# A minibinder against a DUF4440 domain-containing protein

The target was a DUF4440 domain-containing protein from Roseobacteraceae.

Target sequence: MPIPSDPIAKPDEFPAALARAWNRHCGQSIAALFTEDADFVNVSGLWWQGREAIAKPHDKLLQAAAYGQTTLTPDRTRTRYLTECMAQIMCQFTLSGRMHMDGSPREIQLWMVTALLQRQKAKEWLALNAQFTGITAGSEALIAMGKITRPDHITPRDL

Starting binder: SVDDEEIIDNAQVVFMLVLDEVADLPLDPSIQVQIKLSIDRENNDADISFSVSSEEVDVEDAYEKVKEILDTLYNEHMGGR

Structure prediction before any mutation:
């Protein structure tokens, strides 16, 4: 059965392609961005090897009430070519729309993603690896470094 | 055995969801919660267990909260077998 395809012509497109696949809530679309034997380590530390092992847990997660309305949004990215055929991607994502068991909304979550992309042929790149890391207590530290004002660290506004 | 991969996949989802809910519990800082996912690929089975401990406070309330979370999510995703 054909897997929905959203081919990446260059590695810079991977963050947006991953977000689109997540936002379709389709694990097969996520897995299609990866090589057949790719390694995927999710934010919970689960290690999935190969497209099927990547697709199935994502399909189930994205159909669960807690994640079925989530939106993944790419933010800062960096692409580094290691060779003409290999590139490293660093990308920060915002995950919004998670729900508690009782249906109440959860706070946004920040992810850092490192991926290695491999050129398969001209204008076709796939990820052979992706590692997801959650940004938690560090999200407060990042905000406190003066980039975003938080209620408990609000600088007095002009009076 | 058509459902064997679903058992492991479903258990992994439950594990992820339990971690989310437990992380938000307002627990005494001395309480440690451990959640373990055990996968038996040879028998195509999986199990989730947990423990709650503290050297400073009674853990009964925390234990019951974690148990309720796990039982609810487990039954939702693994029940009916």
């Amino acid at each position: 059965m054909p897997i929905p395809s959203d081919p990446i012509a260059k590695p810079d497109e991977f963050p947006a392609a991953l977000a689109r696949a997540w936002n379709r809530h389709c694990g097969q679309s996520i897995a299609a961005l990866f090589t057949e034997d790719a390694d995927f380590v999710n934010v919970s530390g689960l290690w999935w090897q190969g497209r099927e092992a990547i697709a199935k847990p994502h399909d189930k997660l994205l159909q669960a009430a807690a994640y079925g309305q989530t939106t993944l949004t790419p933010d800062r990215t960096r692409t580094r070519y290691l060779t003409e055929c290999m590139a490293q991607i660093m990308c920060q994502f915002t995950l919004s729309g998670r729900m508690h068991m009782d249906g109440s909304p959860r706070e946004i979550q920040l992810w850092m993603v490192t991926a290695l992309l491999q050129r398969q042929k001209a204008k076709e790149w796939l990820a052979l690896n992706a590692q997801f890391t959650g940004i938690t207590a560090g999200s407060e530290a990042l905000i406190a470094m003066g980039k975003i004002t938080r209620p408990d660290h609000i600088t007095p506004r002009d009076l | 055995s058509v459902d064997d991969e679903e058992i492991i996949d479903n258990a992994q989802v439950v594990f992820m969801l339990v971690l989310d809910e437990v992380a938000d519990l307002p627990l005494d800082p001395s309480i440690q919660v451990q959640i373990k996912l055990s996968i038996d690929r040879e028998n195509n089975d999986a199990d989730i267990s947990f423990s709650v401990s503290s050297e400073e406070v009674d853990v009964e309330d925390a234990y019951e909260k974690v148990k309720e979370i796990l039982d609810t999510l487990y039954n939702e995703h693994m029940g009916g077998r």

All structures here were computer models, and every effect on binding was predicted from them rather than measured.

## The two ends of the binder's first helix

In round 1, L17→I, D20→Y and E21→Q, all in the first helix, yielded a much looser predicted binder than the starting design, which remained the parent. Binder I17 reached more target surface, but Y20 gave up the aspartate's salt bridge to target R98 and hydrogen bond to target Y67. Binder Q21 lost the glutamate's bonds to target H100, M101 and R106, and the binder moved. Removing the acids beside these arginines was the likeliest cause.

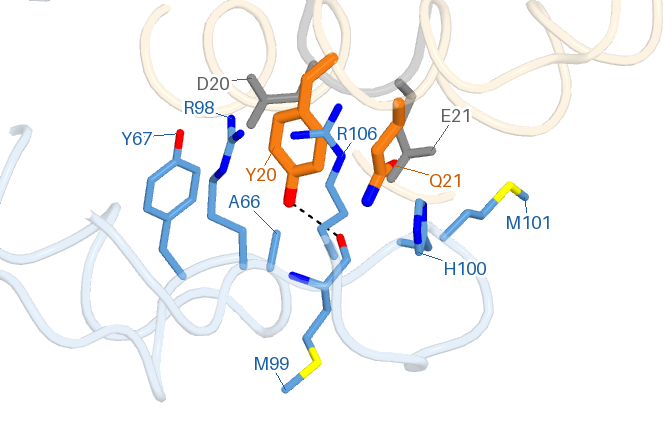
D20→Y and E21→Q near target Y67, R98, H100, M101 and R106, with old side chains gray, new ones orange and target residues blue. Only one of the repeated predictions is pictured each time, with dashes for its possible hydrogen bonds; the text counts only contacts that most of the models share.

Taken as a pair, E6→D and F15→Y appeared to favor binding in the round 2 models. Near the helix's start, binder E6 had simply rested against target K60, whereas D6 formed salt bridges with target K56 and K60. Binder D9 also gained one to target K56. Binder Y15 lay against target L46, as the phenylalanine had. Better charge pairing was one possible explanation, though neither change was isolated. This design became the parent.

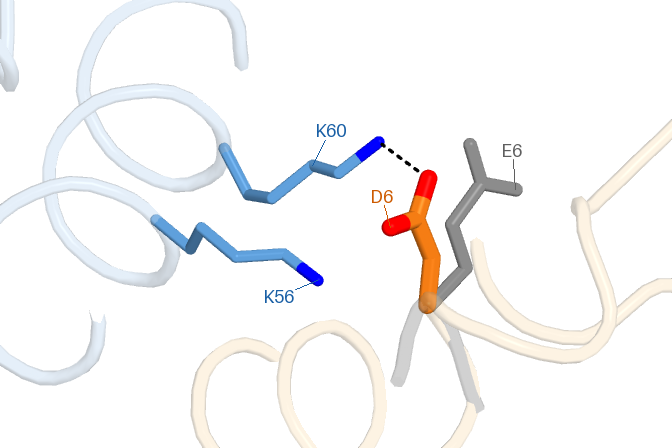
E6→D beside target K56 and K60, with the old binder laid onto the new pose.

Round 3 compared D20→E and D24→R with the new parent, and the computed outcome was negative for binding. Binder E20 kept the aspartate's contacts. At the helix's far end, however, R24 replaced a salt bridge to target R106 with a nearby positive charge. The binder shifted, and its E21 lost a hydrogen bond to target H100. Repulsion between the arginines probably contributed.

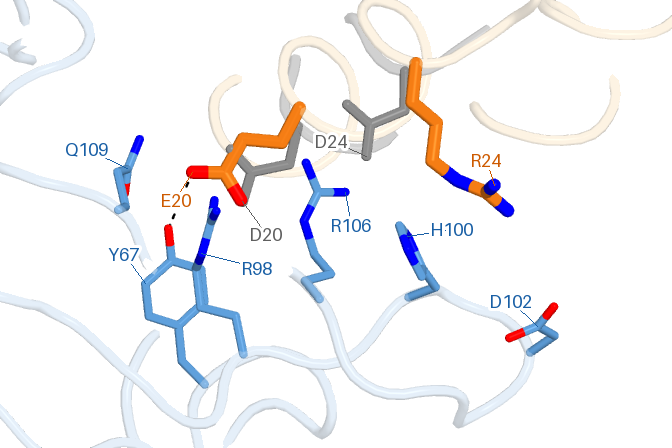
D20→E and D24→R with target Y67, R98, H100 and R106.

In round 4, E5→D, E21→Q and L37→Q gave a binder predicted to be far looser than the parent. Binder D5 gained a backbone hydrogen bond with target K56, while position 37, on the first strand, still only grazed target L46. Binder Q21 bonded to the backbone of target M99 but lost the hydrogen bonds to target H100 and M101 and the salt bridge to R106. Glutamine has nearly glutamate's shape, so the missing charge was again a suspect.

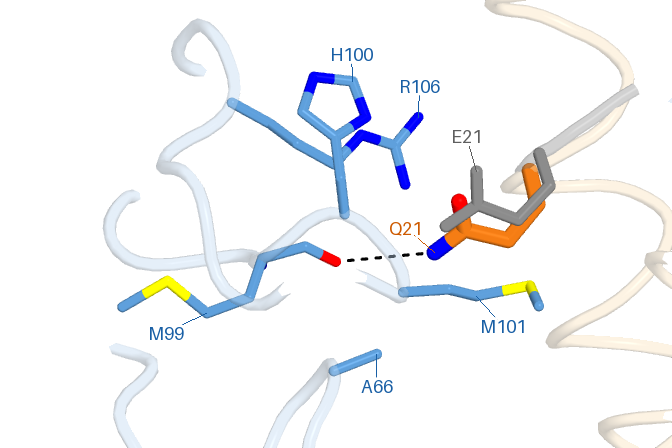
E21→Q with target M99, H100, M101 and R106.

## The helix face along target L46, W48 and K60

Together, D6→W, M16→S and D20→L appeared to disfavor binding strongly in the round 5 prediction. The variant could not be placed reliably on the target, so only the old contacts offered clues. The changes removed the acids paired with target K56, K60 and R98, along with the methionine covering target L46 and W48. Any of these losses could have mattered.

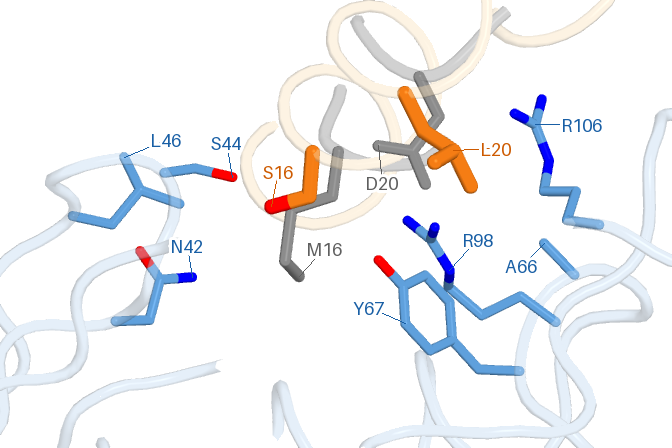
D20→L and M16→S with target S44, L46, Y67, R98 and R106.

For round 6, with M16→R, D24→I and L37→M, the computed effect on binding was negative. Binder R16 left target L46 and W48 for L61 and Y67, and binder I24 could not keep the salt bridge to target R106. The binder moved, losing its links from D6 to target K56 and from E21 to target H100. Binder M37 now met target L46, apparently too little to compensate.

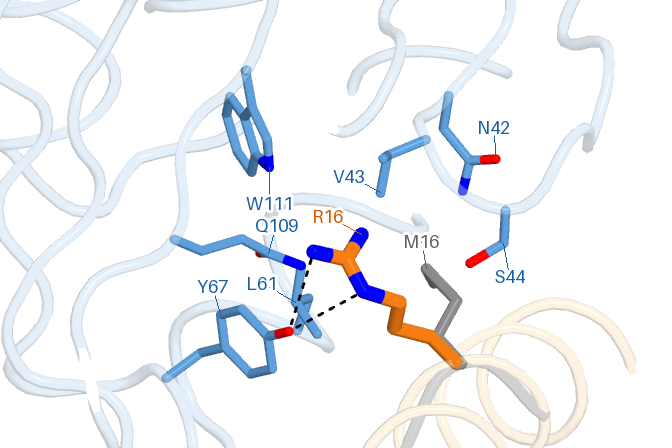
M16→R near target S44, L61 and Y67, with the old binder laid onto the new pose.

In round 7, D9→E and N10→Q yielded a binder predicted to match the parent, which was retained. Both first-helix side chains grew by a methylene. Binder E9 lost the salt bridge to target K56 but lay along target K56, P57 and K60, and binder Q10 stayed against that same K60. Added packing, including binder V13 on target P57 and binder M16 on target L61, may have offset the loss.

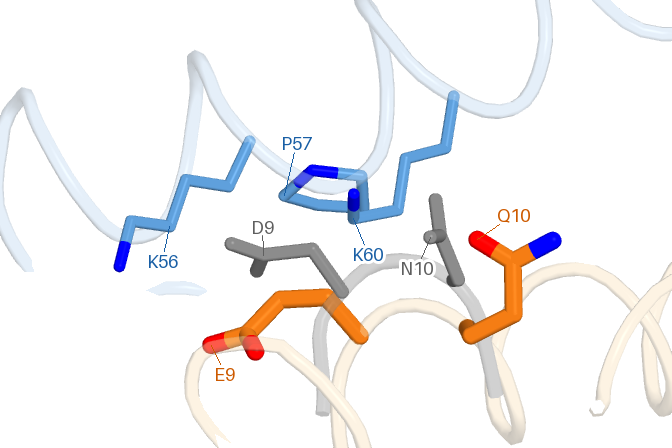
D9→E and N10→Q beside target K56, P57 and K60.

The round 8 pair, N10→H and Q34→K, appeared neutral for modelled binding and was not kept. Binder H10 leaned on target K60 as asparagine and glutamine had, and strand position 34 made no lasting contact before or after. Although the binder shifted, both positions seemed tolerant.

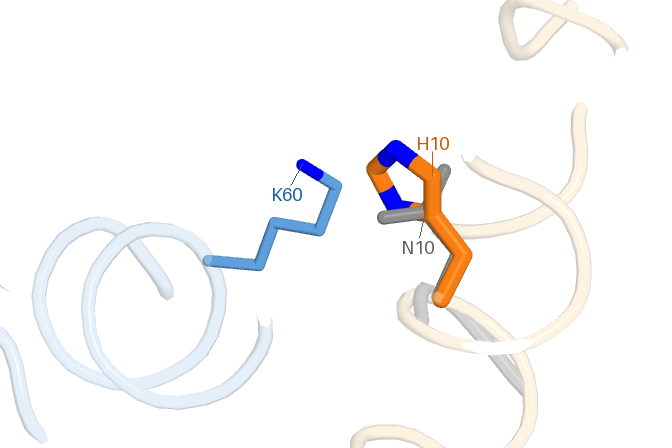
N10→H beside target K60.

Round 9 set Q12→I and T72→L against the parent, and predicted binding fell. Binder Q12 had lain against target L46 and hydrogen-bonded to target W48. Isoleucine, branched and without a polar side-chain group, only brushed them. On the binder's second helix, L72 preserved the contact with target M101, which pointed to position 12 as the likelier source of the loss.

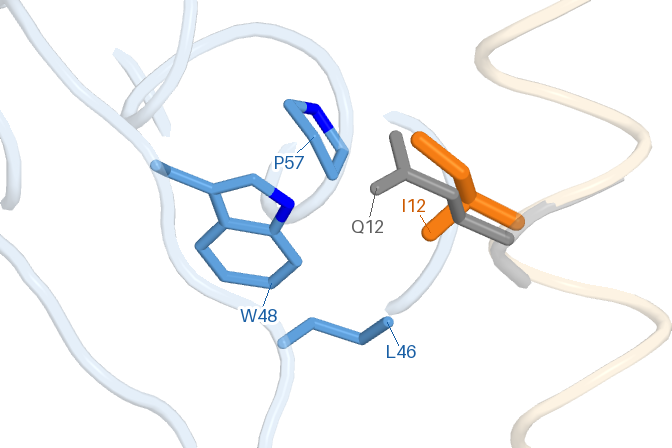
Q12→I with target L46, W48 and P57.

In round 10, D6→K, V13→K and D20→Q produced a far looser binder by prediction, with no dependable model of the complex. In the parent, binder D6 had paired with target K56 and K60, and binder V13 had nestled against target K60 and L61. Lysines there would be expected to meet like charges, while glutamine at position 20 could not form the salt bridge to target R98. The three effects could not be separated.

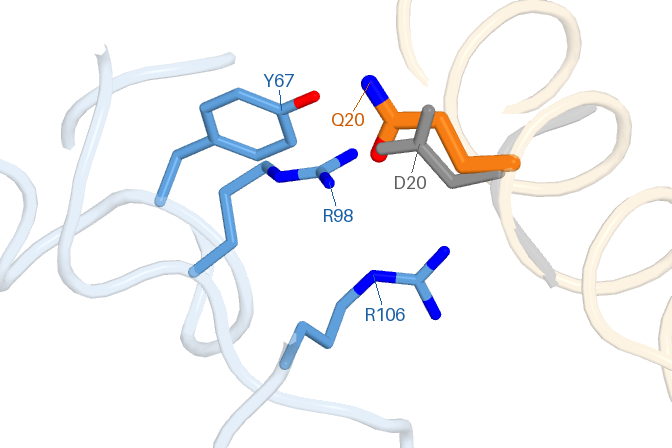
D20→Q with target Y67, R98 and R106, the variant laid onto the earlier design's pose.

Taken together, D9→E and Q12→R appeared to weaken computed binding greatly in round 11. Binder R12 still touched target L46, but hydrogen-bonded to the backbone of target W47 instead of to W48. Binder E9 took up a bond to target W48 and abandoned target K56. Since D9→E had been tolerated in round 7, the arginine, or its combination with E9, was the more plausible culprit.

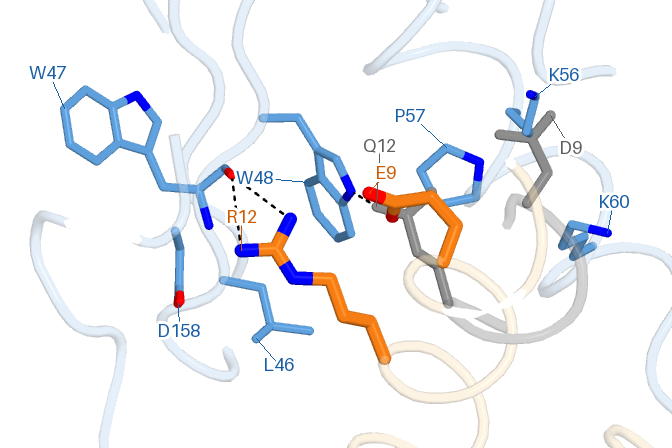
Q12→R and D9→E with target L46, W47, W48 and K56.

## Target M101, the lysine pair and the binder's strand

Round 12 introduced E21→K, Q34→L and I69→T, and the computed outcome was strongly negative for binding. Binder K21 kept only packing against target M101, losing the glutamate's hydrogen bonds and its salt bridge to target R106. Second-helix positions 69 and 73 also lost touch with target M101, while binder L34 stayed clear of the interface. A new salt bridge from binder D20 to target R106 apparently could not make up for the charge reversal and the reduced hydrophobic cover.

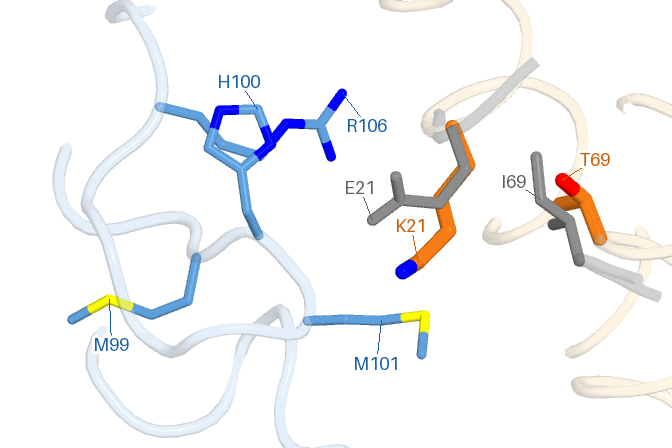
E21→K and I69→T with target M99, H100, M101 and R106.

In round 13, D6→E and Q34→E yielded a predicted equivalent of the parent, which stayed in place. The binder shifted, and its E6 kept a salt bridge to target K60 but not K56, while its E34 found no stable partner. Position 6 thus seemed to accept either acid. This weakened the case for crediting round 2 to the aspartate alone and left room for a role for F15→Y, although the contacts did not explain one.

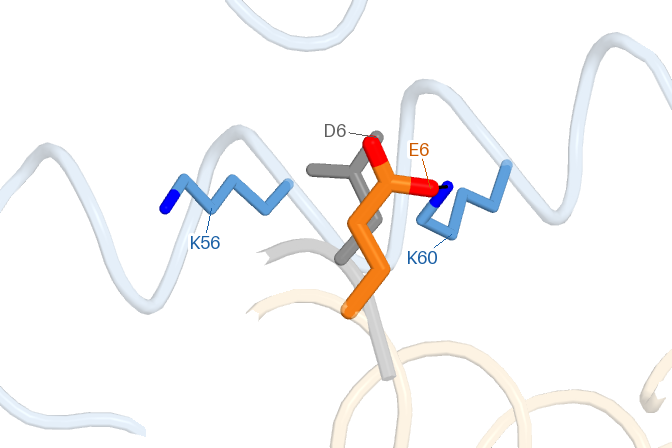
D6→E beside target K56 and K60.

As a set, M16→A, E21→S and T72→L appeared to disfavor binding heavily in the round 14 models. Binder A16 lost target W48 and scarcely reached target L46, and binder S21 retained only a glancing contact with target M101. Binder L72 still met that methionine. The binder moved and picked up contacts elsewhere, but the two shortened side chains probably gave away more than these returned.

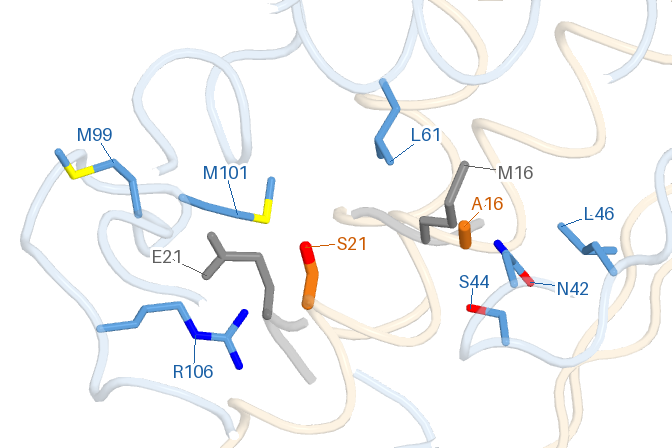
E21→S and M16→A with target S44, L46, M101 and R106.

Round 15 compared D9→P, K36→Y and S38→D with the parent, and the computed outcome was positive for binding, so all three were carried forward. Binder P9 gave up the salt bridge to target K56 and set its ring against target K56 and P57. As the binder resettled, its E5 replaced D6 as a partner for target K56, and its V13 reached target P57. On the strand, binder Y36 only skimmed target H153, and binder D38 made no persistent contact. Proline often strains a helix, but here a closer fit may have outweighed that cost. The strand changes could also have contributed.

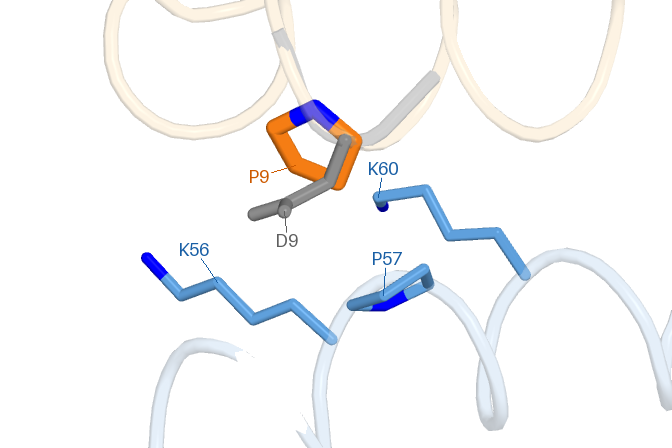
D9→P with target K56, P57 and K60, the old binder laid onto the new pose.

In round 16, L19→Q and Q34→E gave a binder expected to bind about as well as the new parent, and neither change was kept. First-helix L19 had made only a faint contact with target S44, which glutamine lost, and binder position 34 again stayed off the target. Neither side chain seemed to carry much of the interface.

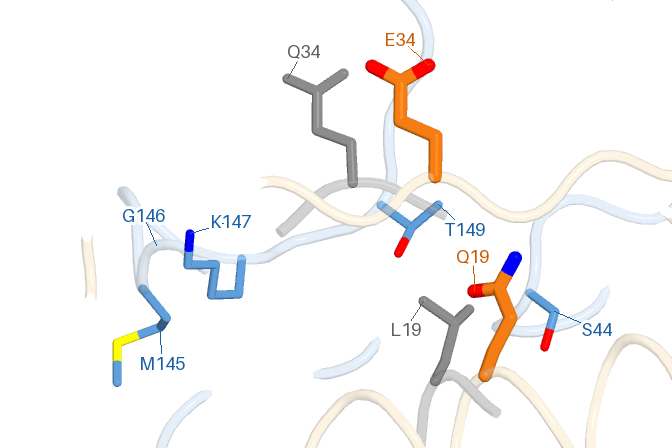
L19→Q and Q34→E with target S44, M145, K147 and T149.

## The interface as a whole

The best design was that of round 15, which carried E6→D, D9→P, F15→Y, K36→Y and S38→D and was predicted to bind better than the start, with a confidently modelled interface.

Final binder: SVDDEDIIPNAQVVYMLVLDEVADLPLDPSIQVQIYLDIDRENNDADISFSVSSEEVDVEDAYEKVKEILDTLYNEHMGGR

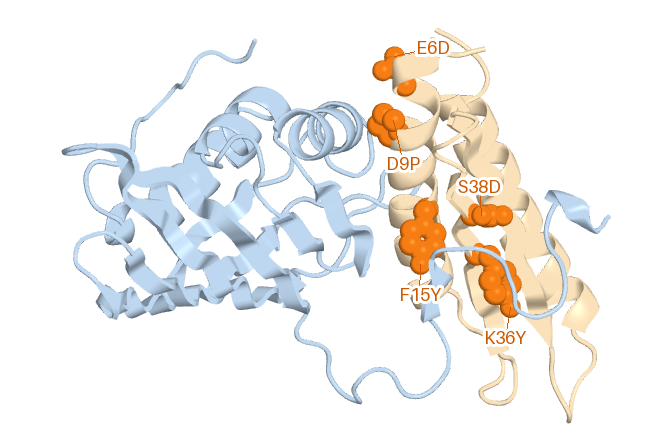
The whole final complex, with the target pale blue, the binder pale orange and side chains that differ from the start as orange spheres.

The predictions favored a first helix with acidic ends and an uncharged middle. At its start, binder E5 and D6 paired with target K56 and K60, and binder P9 and V13 fitted around target P57. In the middle, the models preferred a glutamine at binder position 12, hydrogen-bonded to target W48, and a long nonpolar methionine at 16 over target L46 and W48, with the aromatic Y15 alongside.

At the far end, they favored acids at binder positions 20, 21 and 24. D20 engaged target Y67 and R98, E21 tied together target H100, M101 and R106, and D24 also paired with target R106. The binder's I69, T72 and L73 supplied packing around target M101.

Binder positions 10, 19 and 34 tolerated the substitutions tried. The predictions argued against placing positive charges opposite the target's lysines and arginines, replacing binder Q12, and shrinking or charging binder M16. Every variant that lost the acid at binder position 20 or 21 was predicted to bind far worse, although each also carried other changes.